# Side-chain replacements in a nanobody against a Nitrospinaceae DUF5069 protein

A binder to the DUF5069 domain-containing protein from Nitrospinaceae faces a chemically mixed site. Its helices and loops present acidic, basic and aromatic groups close together, so a nanobody must cover nonpolar surface without leaving buried polar groups unpaired.

Target sequence: MQVLDLTKEYPRSPKDSMCGLVHIPRMIDKARAFREHKLGEYIFPCPLDKLVLNFMRVDEIEFADKAYALSETAFAEWLEDTLKIKSAAEKEFINRQILGRKPDNEDRLKYFVDIRNRIDPSRTDIITWVGLLDLEEGH

Starting nanobody: QVQLQESGGGLVQAGGSLRLSCAASGNFLPIFRLGWYRQAPGKEREFVAAIDIFLGTNYADSVKGRFTISRDNAKNTVYLQMNSLKPEDTAVYYCASERQGYWGQGTQVTVSS

Predicted starting complex, target first:
Amino acid sequence: MQVLDLTKEYPRSPKDSMCGLVHIPRMIDKARAFREHKLGEYIFPCPLDKLVLNFMRVDEIEFADKAYALSETAFAEWLEDTLKIKSAAEKEFINRQILGRKPDNEDRLKYFVDIRNRIDPSRTDIITWVGLLDLEEGH
Amino acid sequence: QVQLQESGGGLVQAGGSLRLSCAASGNFLPIFRLGWYRQAPGKEREFVAAIDIFLGTNYADSVKGRFTISRDNAKNTVYLQMNSLKPEDTAVYYCASERQGYWGQGTQVTVSS
Repeated sequence: MQVLDLTKEYPRSPKDSMCGLVHIPRMIDKARAFREHKLGEYIFPCPLDKLVLNFMRVDEIEFADKAYALSETAFAEWLEDTLKIKSAAEKEFINRQILGRKPDNEDRLKYFVDIRNRIDPSRTDIITWVGLLDLEEGH
Repeated sequence: QVQLQESGGGLVQAGGSLRLSCAASGNFLPIFRLGWYRQAPGKEREFVAAIDIFLGTNYADSVKGRFTISRDNAKNTVYLQMNSLKPEDTAVYYCASERQGYWGQGTQVTVSS
């Protein structure tokens, strides 16, 4: 199992999915990096990670233990079992909340727009936090 | 080029508090993630805390519950509130974007017994 050094490399996009749930591949990368002290300034669990963890009813410690101990195939099997009581509609709902999360007040919006414009002012189509992450990380 | 400038260091008695500031300036790409690091004499530099633009935070175990990192997006400034200081916290404190290779000059924190 390879653990990404997040002081040098980017984690997978927050839009990547596993077992019908977005964000999971990114969380695996961060959790593994955390366990090997390679997380750098990345945050695990960040606010978006917490939405996923709450949906799964799994805390960050258990998630990290599984991500570190298991291959991606074995993790996907554990994840499928963990999510078997969730309907496709419930997964779609949380996916939309994660993918659609955006600045929730004027100060955060001004900051968001300033940051986006310093990277690429032509991308006025980017209005969500995950979109800004993809822009910054080059995904 | 990004310039990171720490301030707020000084001498404080054990049990006391200090608030460090890190102001980012210059013509640069935005800093999505910023961290505080510290280095005591004769020791390796160690991670203290990090904050991202989503206000997510992470702390080293040795400071969790005593230190609080925060961010003022309008001022492009990150803060480290250090409470219940111990002599072991004595170090030069740096703010940094480690991935981008930007480091401040450091500010000395000295905690006397």

All structures and outcomes here come from computation, and none from experiment. Numbering runs sequentially along each chain and follows no antibody scheme. Each mutant is made from, and compared with, the reference: the best design so far.

## A to V at position 50

According to the prediction, A to V at position 50 weakens binding. The binder's A50, in CDR2, rests against target E41. The valine mutant cannot be placed reliably, which may mean that a branched side chain lacks room here.

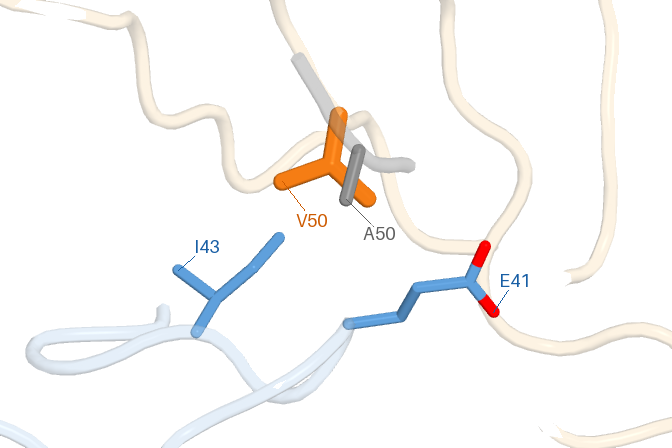
A to V at position 50 near target E41 and I43, with the old side chain gray, the new one orange and target residues blue. Each close-up shows one of several predicted models, with close polar atoms joined by dashes; the description keeps to bonds found in a majority of the models.

## I to L at position 53

The model reports impaired binding for I to L at position 53. Both isomers let CDR2 pack against target Y111 and W129, but binder P30 loses touch with target R118. Moving the branch point may subtly alter how the loops sit.

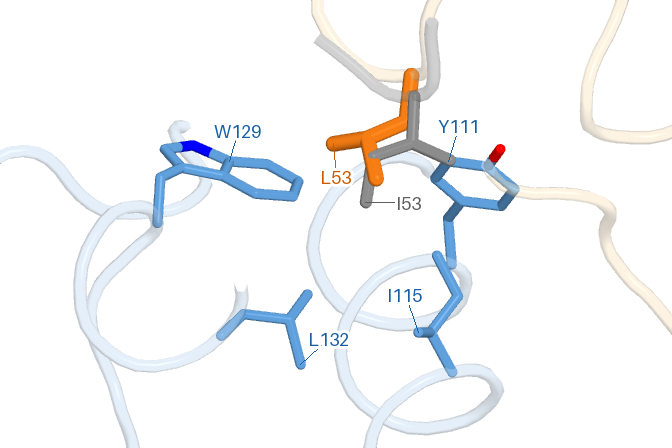
I to L at position 53, with target Y111, I115, W129 and L132.

## Q to N at position 100

For Q to N at position 100, the model expects binding to rise. Neither amide holds a steady target contact from this CDR3 position, so any effect is probably indirect. Binder N73 gains a hydrogen bond to target Y111, while binder I53 leaves target W129. This mutant becomes the reference.

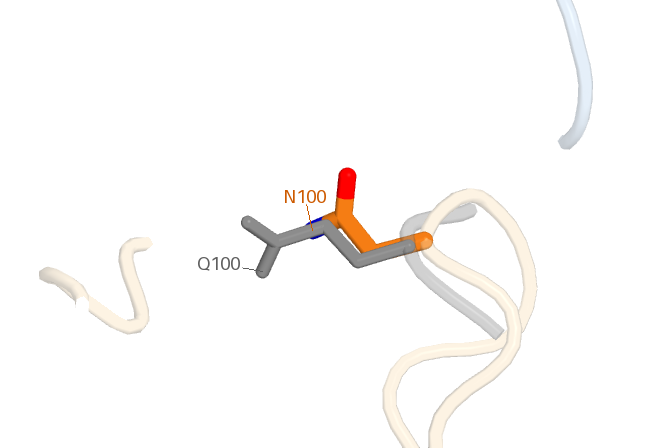
Q to N at position 100, with no target residue close enough to draw.

## L to S at position 29, P to S at 30, F to L at 32 and E to V at 98

Given these four replacements, the nanobody is predicted to bind better. In CDR1, L29 had no steady partner, whereas S29 packs against target Y111 and D114 and hydrogen-bonds to the latter. S30 exchanges proline's contacts with target I115 and I119 for D114, keeps R118 and adds a backbone hydrogen bond to it. L32 retains only target I115 from phenylalanine's broader patch.

In CDR3, V98 preserves the backbone hydrogen bond to target E41 while removing a neighboring negative charge. Better polar pairing and less repulsion are both plausible causes, but no single replacement can take the credit. All four enter the reference.

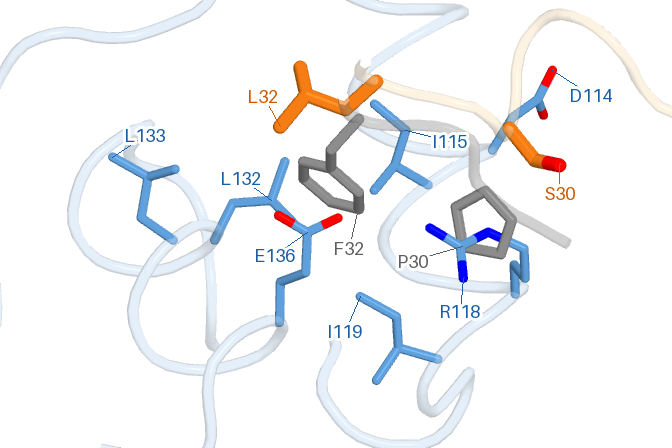
F to L at position 32 and P to S at 30, with target D114, I115, R118 and E136.

## S to G at position 29, G to V at 56, A to V at 96 and V to D at 98

Against the reference, this mutant loses heavily on predicted binding, and no reliable complex emerges. Glycine removes the hydroxyl that bonded to target D114, and aspartate returns an acid beside target E41. The valines enlarge residues that only grazed target I43 and E41. Any of these could contribute.

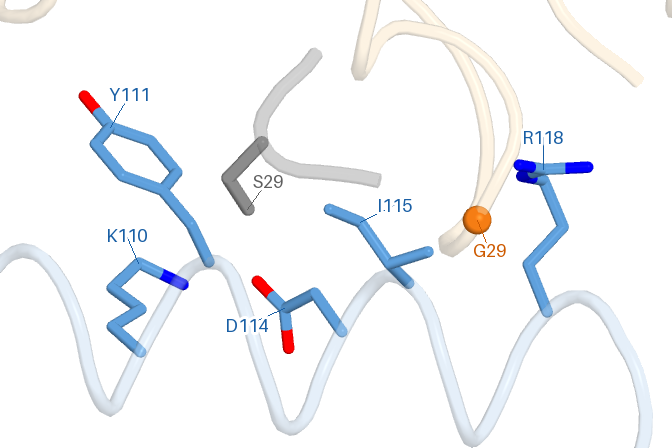
S to G at position 29, with the mutant laid onto the earlier pose beside target Y111, D114 and R118.

## S to F at position 29, S to F at 30, N to M at 58 and A to N at 96

In predicted binding, this set falls far below the reference. The pose shifts, with F29 only brushing target R118 and F30 covering target Y111, D114 and I115. M58 trades a hydrogen bond to the target's G40 backbone for packing against its F34, L39 and I43. N96, like alanine, scarcely reaches target E41. The new nonpolar contacts apparently cannot repay the lost hydrogen bonds.

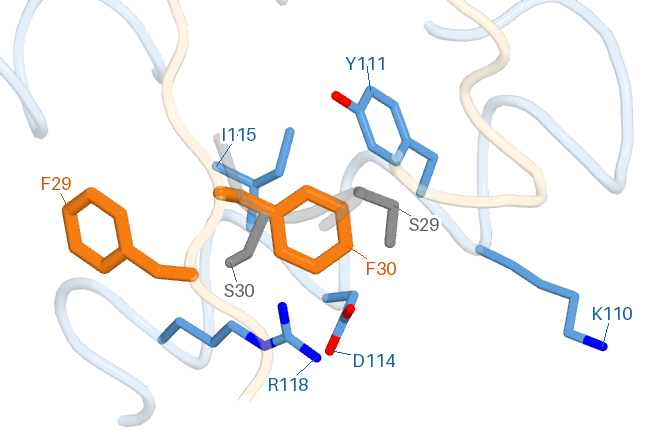
S to F at positions 29 and 30, with target Y111, D114, I115 and R118.

## S to E at position 29

The prediction has S to E at position 29 binding far worse. Serine touched target Y111 and bonded to D114, whereas glutamate finds no steady partner. Repulsion from that aspartate is a reasonable explanation.

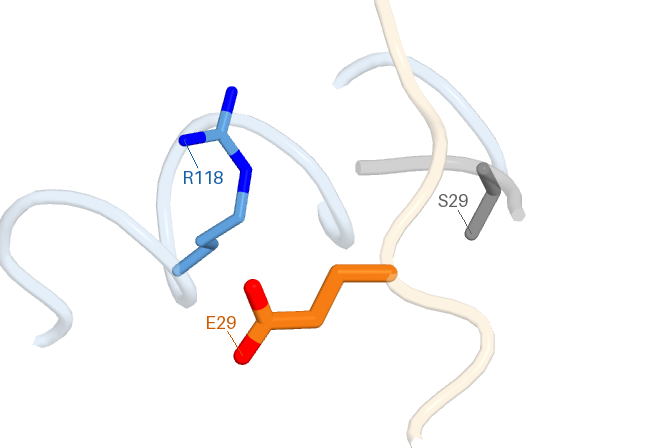
S to E at position 29, with the old binder laid onto the new pose near target R118.

## N to D at position 27, A to R at 50, G to A at 56 and N to G at 58

The model reports severely impaired binding for this combination. D27 gives up asparagine's contact with target D114, and as the pose shifts, binder S29 also detaches. R50 bonds to the target's G40 backbone, which G58 no longer does, and A56 packs against target I43 and P47. These CDR2 gains seem to come at the expense of CDR1's hold on D114.

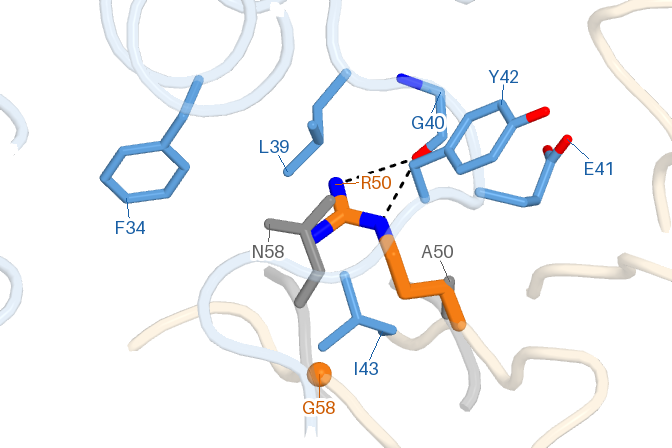
A to R at position 50 and N to G at 58, with target G40, E41, Y42 and I43.

## A to L at position 50

For A to L at position 50, binding is expected to fall sharply. Leucine still meets target E41, but binder S29 loses target Y111 and D114, while binder F28 reaches target R118. Extra bulk here may reposition the nanobody.

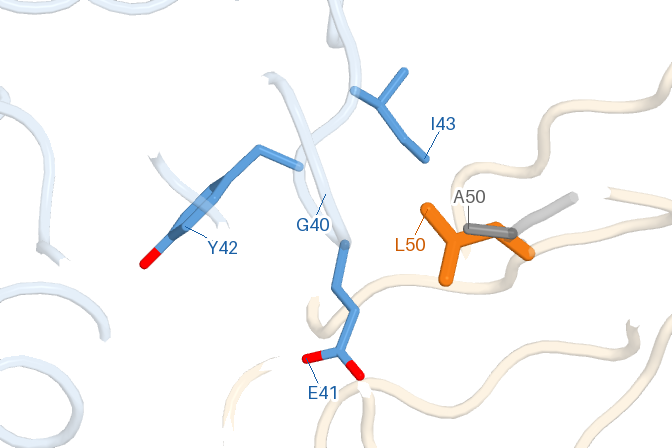
A to L at position 50, with target G40, E41, Y42 and I43.

## N to V at position 58

With N to V at position 58, the nanobody is predicted to bind much worse. Valine's side chain cannot reproduce the CDR2 asparagine's hydrogen bond to the target's G40 backbone. The model finds no dependable pose, suggesting that this bond helps locate the binder.

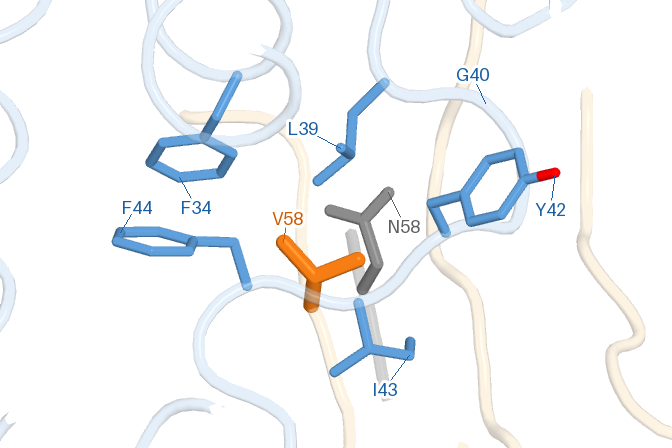
N to V at position 58, with target F34, L39, G40 and I43.

## S to M at position 30

Against the reference, S to M at position 30 loses on computed binding. Methionine keeps serine's contacts with target D114 and R118, including the backbone hydrogen bond, so local contacts do not explain the decline. Elsewhere, a hydrogen bond that the reference makes from binder N100 to target R118 disappears.

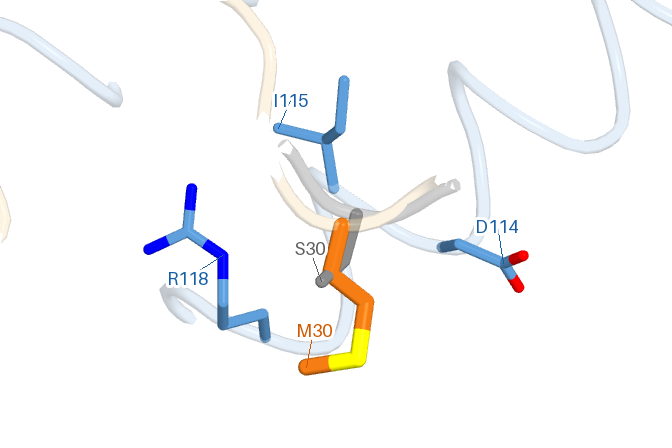
S to M at position 30, with target D114, I115 and R118.

## G to N at position 35

G to N at position 35 underperforms the reference by a wide predicted margin. The CDR1 glycine lies at the edge of contact with target E41, and the mutant has no credible docked structure. There may be no space for a side chain.

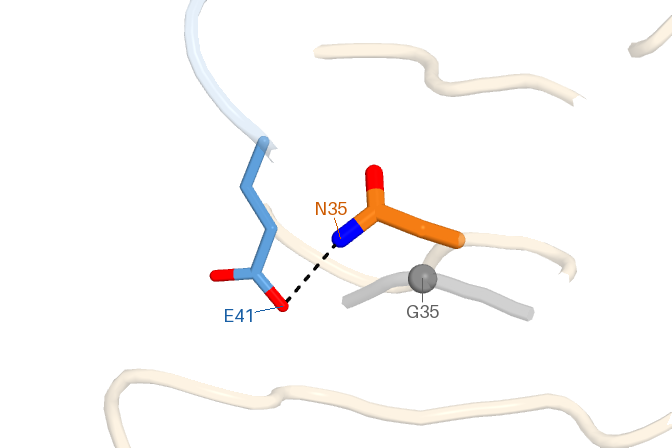
G to N at position 35, with target E41.

## A to R at position 50

According to the prediction, A to R at position 50 alone binds far worse. Arginine might seem a natural partner for target E41, which alanine only touches, yet no reliable pose results. As with valine and leucine, size is the likely obstacle.

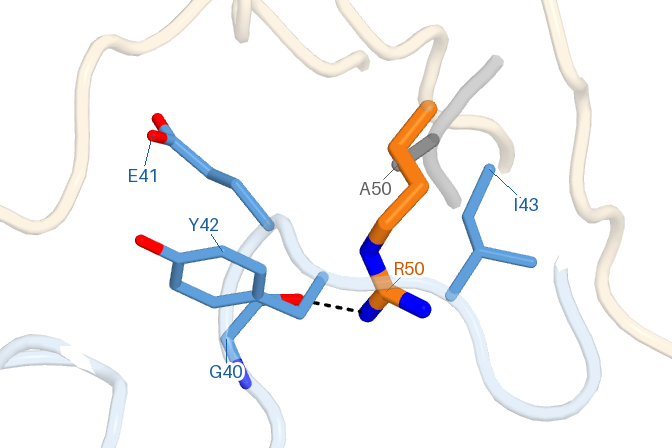
A to R at position 50, with target G40, E41, Y42 and I43.

## R to Y at position 33

The model reports greatly impaired binding for R to Y at position 33. Tyrosine preserves CDR1's packing against target E41 and Y42 and adds I43, but forfeits the salt bridge to target E136. Binder R99 also loses hydrogen bonds to target E9 and Y10. The salt bridge appears to outweigh arginine's proximity to the like-charged target R26.

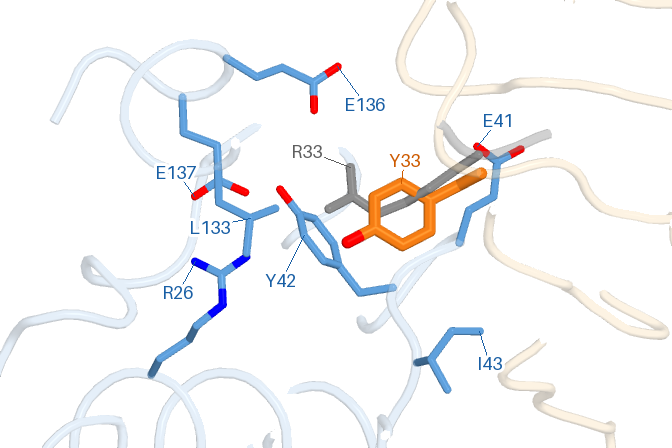
R to Y at position 33, with target R26, E41, Y42 and E136.

## S to R at position 30, D to I at 52, I to V at 53 and R to I at 99

For these replacements, the model expects a steep fall in binding. R30 loses target D114 and R118, and the shorter V53 loses target Y111 and W129. I52 keeps aspartate's contact with target I43 and adds E41. I99 exchanges arginine's hydrogen bonds along target T7 to Y10 for packing against Y10 and Y42. Binder S29 also leaves D114, and so many losses cannot be assigned to one replacement.

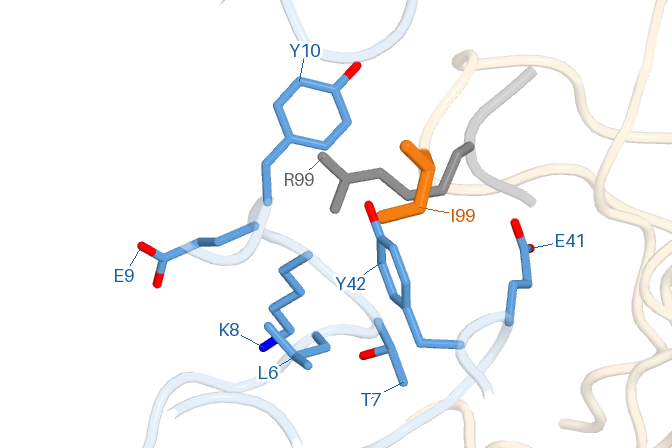
R to I at position 99, with target T7, K8, E9, Y10 and Y42.

## I to F at position 31

Given I to F at position 31, the nanobody is expected to bind about as well as before. Isoleucine grazed target I115, whereas phenylalanine lies against target R118. Binder S29 loses its contacts, but binder F28 gains packing on target N117 and R118 and a backbone hydrogen bond to R118, which may compensate. The reference is unchanged.

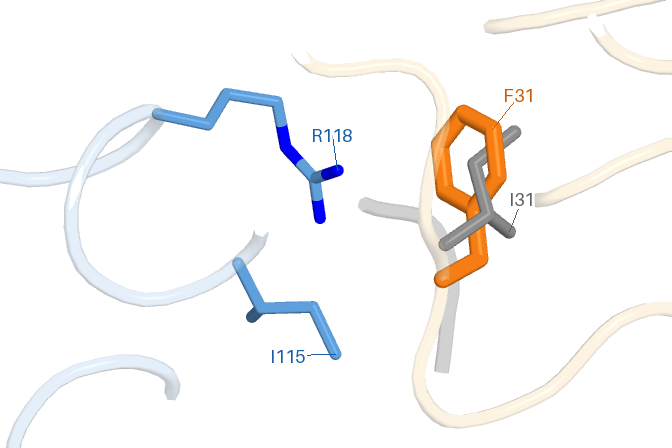
I to F at position 31, with target I115 and R118.

## R to L at position 99

Against the reference, R to L at position 99 wins on predicted binding. Arginine hydrogen-bonded to the backbone of target T7, K8 and E9 and to Y10. Leucine makes none of these bonds, packing instead against target T7, K8, Y10 and Y42, while binder V98 gains target T7. Covering the tyrosines without burying a charge may be the advantage. The replacement is carried forward.

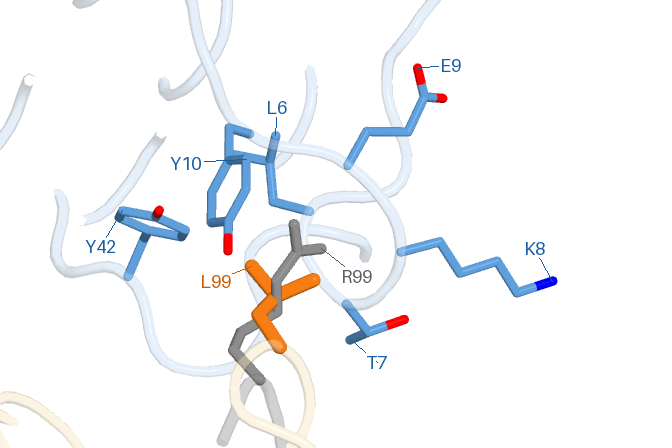
R to L at position 99, with target T7, K8, Y10 and Y42.

## What the target asks of a binder

The best design carries S29, S30, L32, V98, L99 and N100. Its interface is modelled with confidence, and its predicted binding far exceeds that of the starting nanobody.

Final nanobody: QVQLQESGGGLVQAGGSLRLSCAASGNFSSILRLGWYRQAPGKEREFVAAIDIFLGTNYADSVKGRFTISRDNAKNTVYLQMNSLKPEDTAVYYCASVLNGYWGQGTQVTVSS

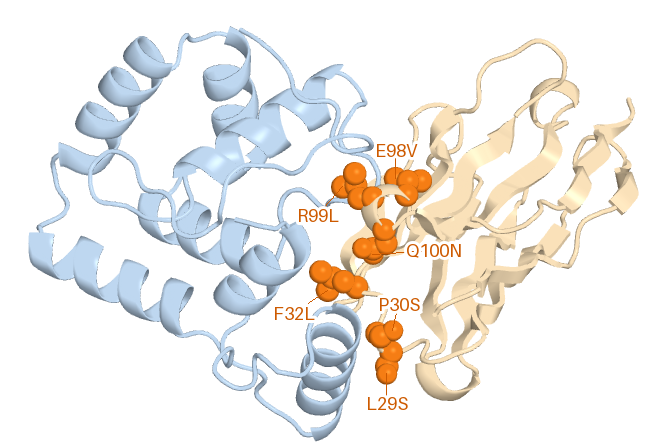
The final complex, with the target pale blue, the binder pale orange and side chains that differ from the start as orange spheres.

Along the target helix bearing Y111, D114 and R118, the predictions favor small polar serines at binder positions 29 and 30, with N27 also bonding to D114. They favor R33 for its salt bridge to target E136, and isoleucine at 53 against target Y111 and W129.

Around target G40 and E41, the preferred binder keeps G35 and A50 small and retains N58 and framework Y37 as hydrogen-bond partners. In CDR3, leucine at 99 suits target Y10 and Y42, and uncharged V98 belongs to a favored combination. The predictions argue against acids facing target D114 or E41, added bulk at binder positions 30, 35 and 50, and nonpolar side chains at 58.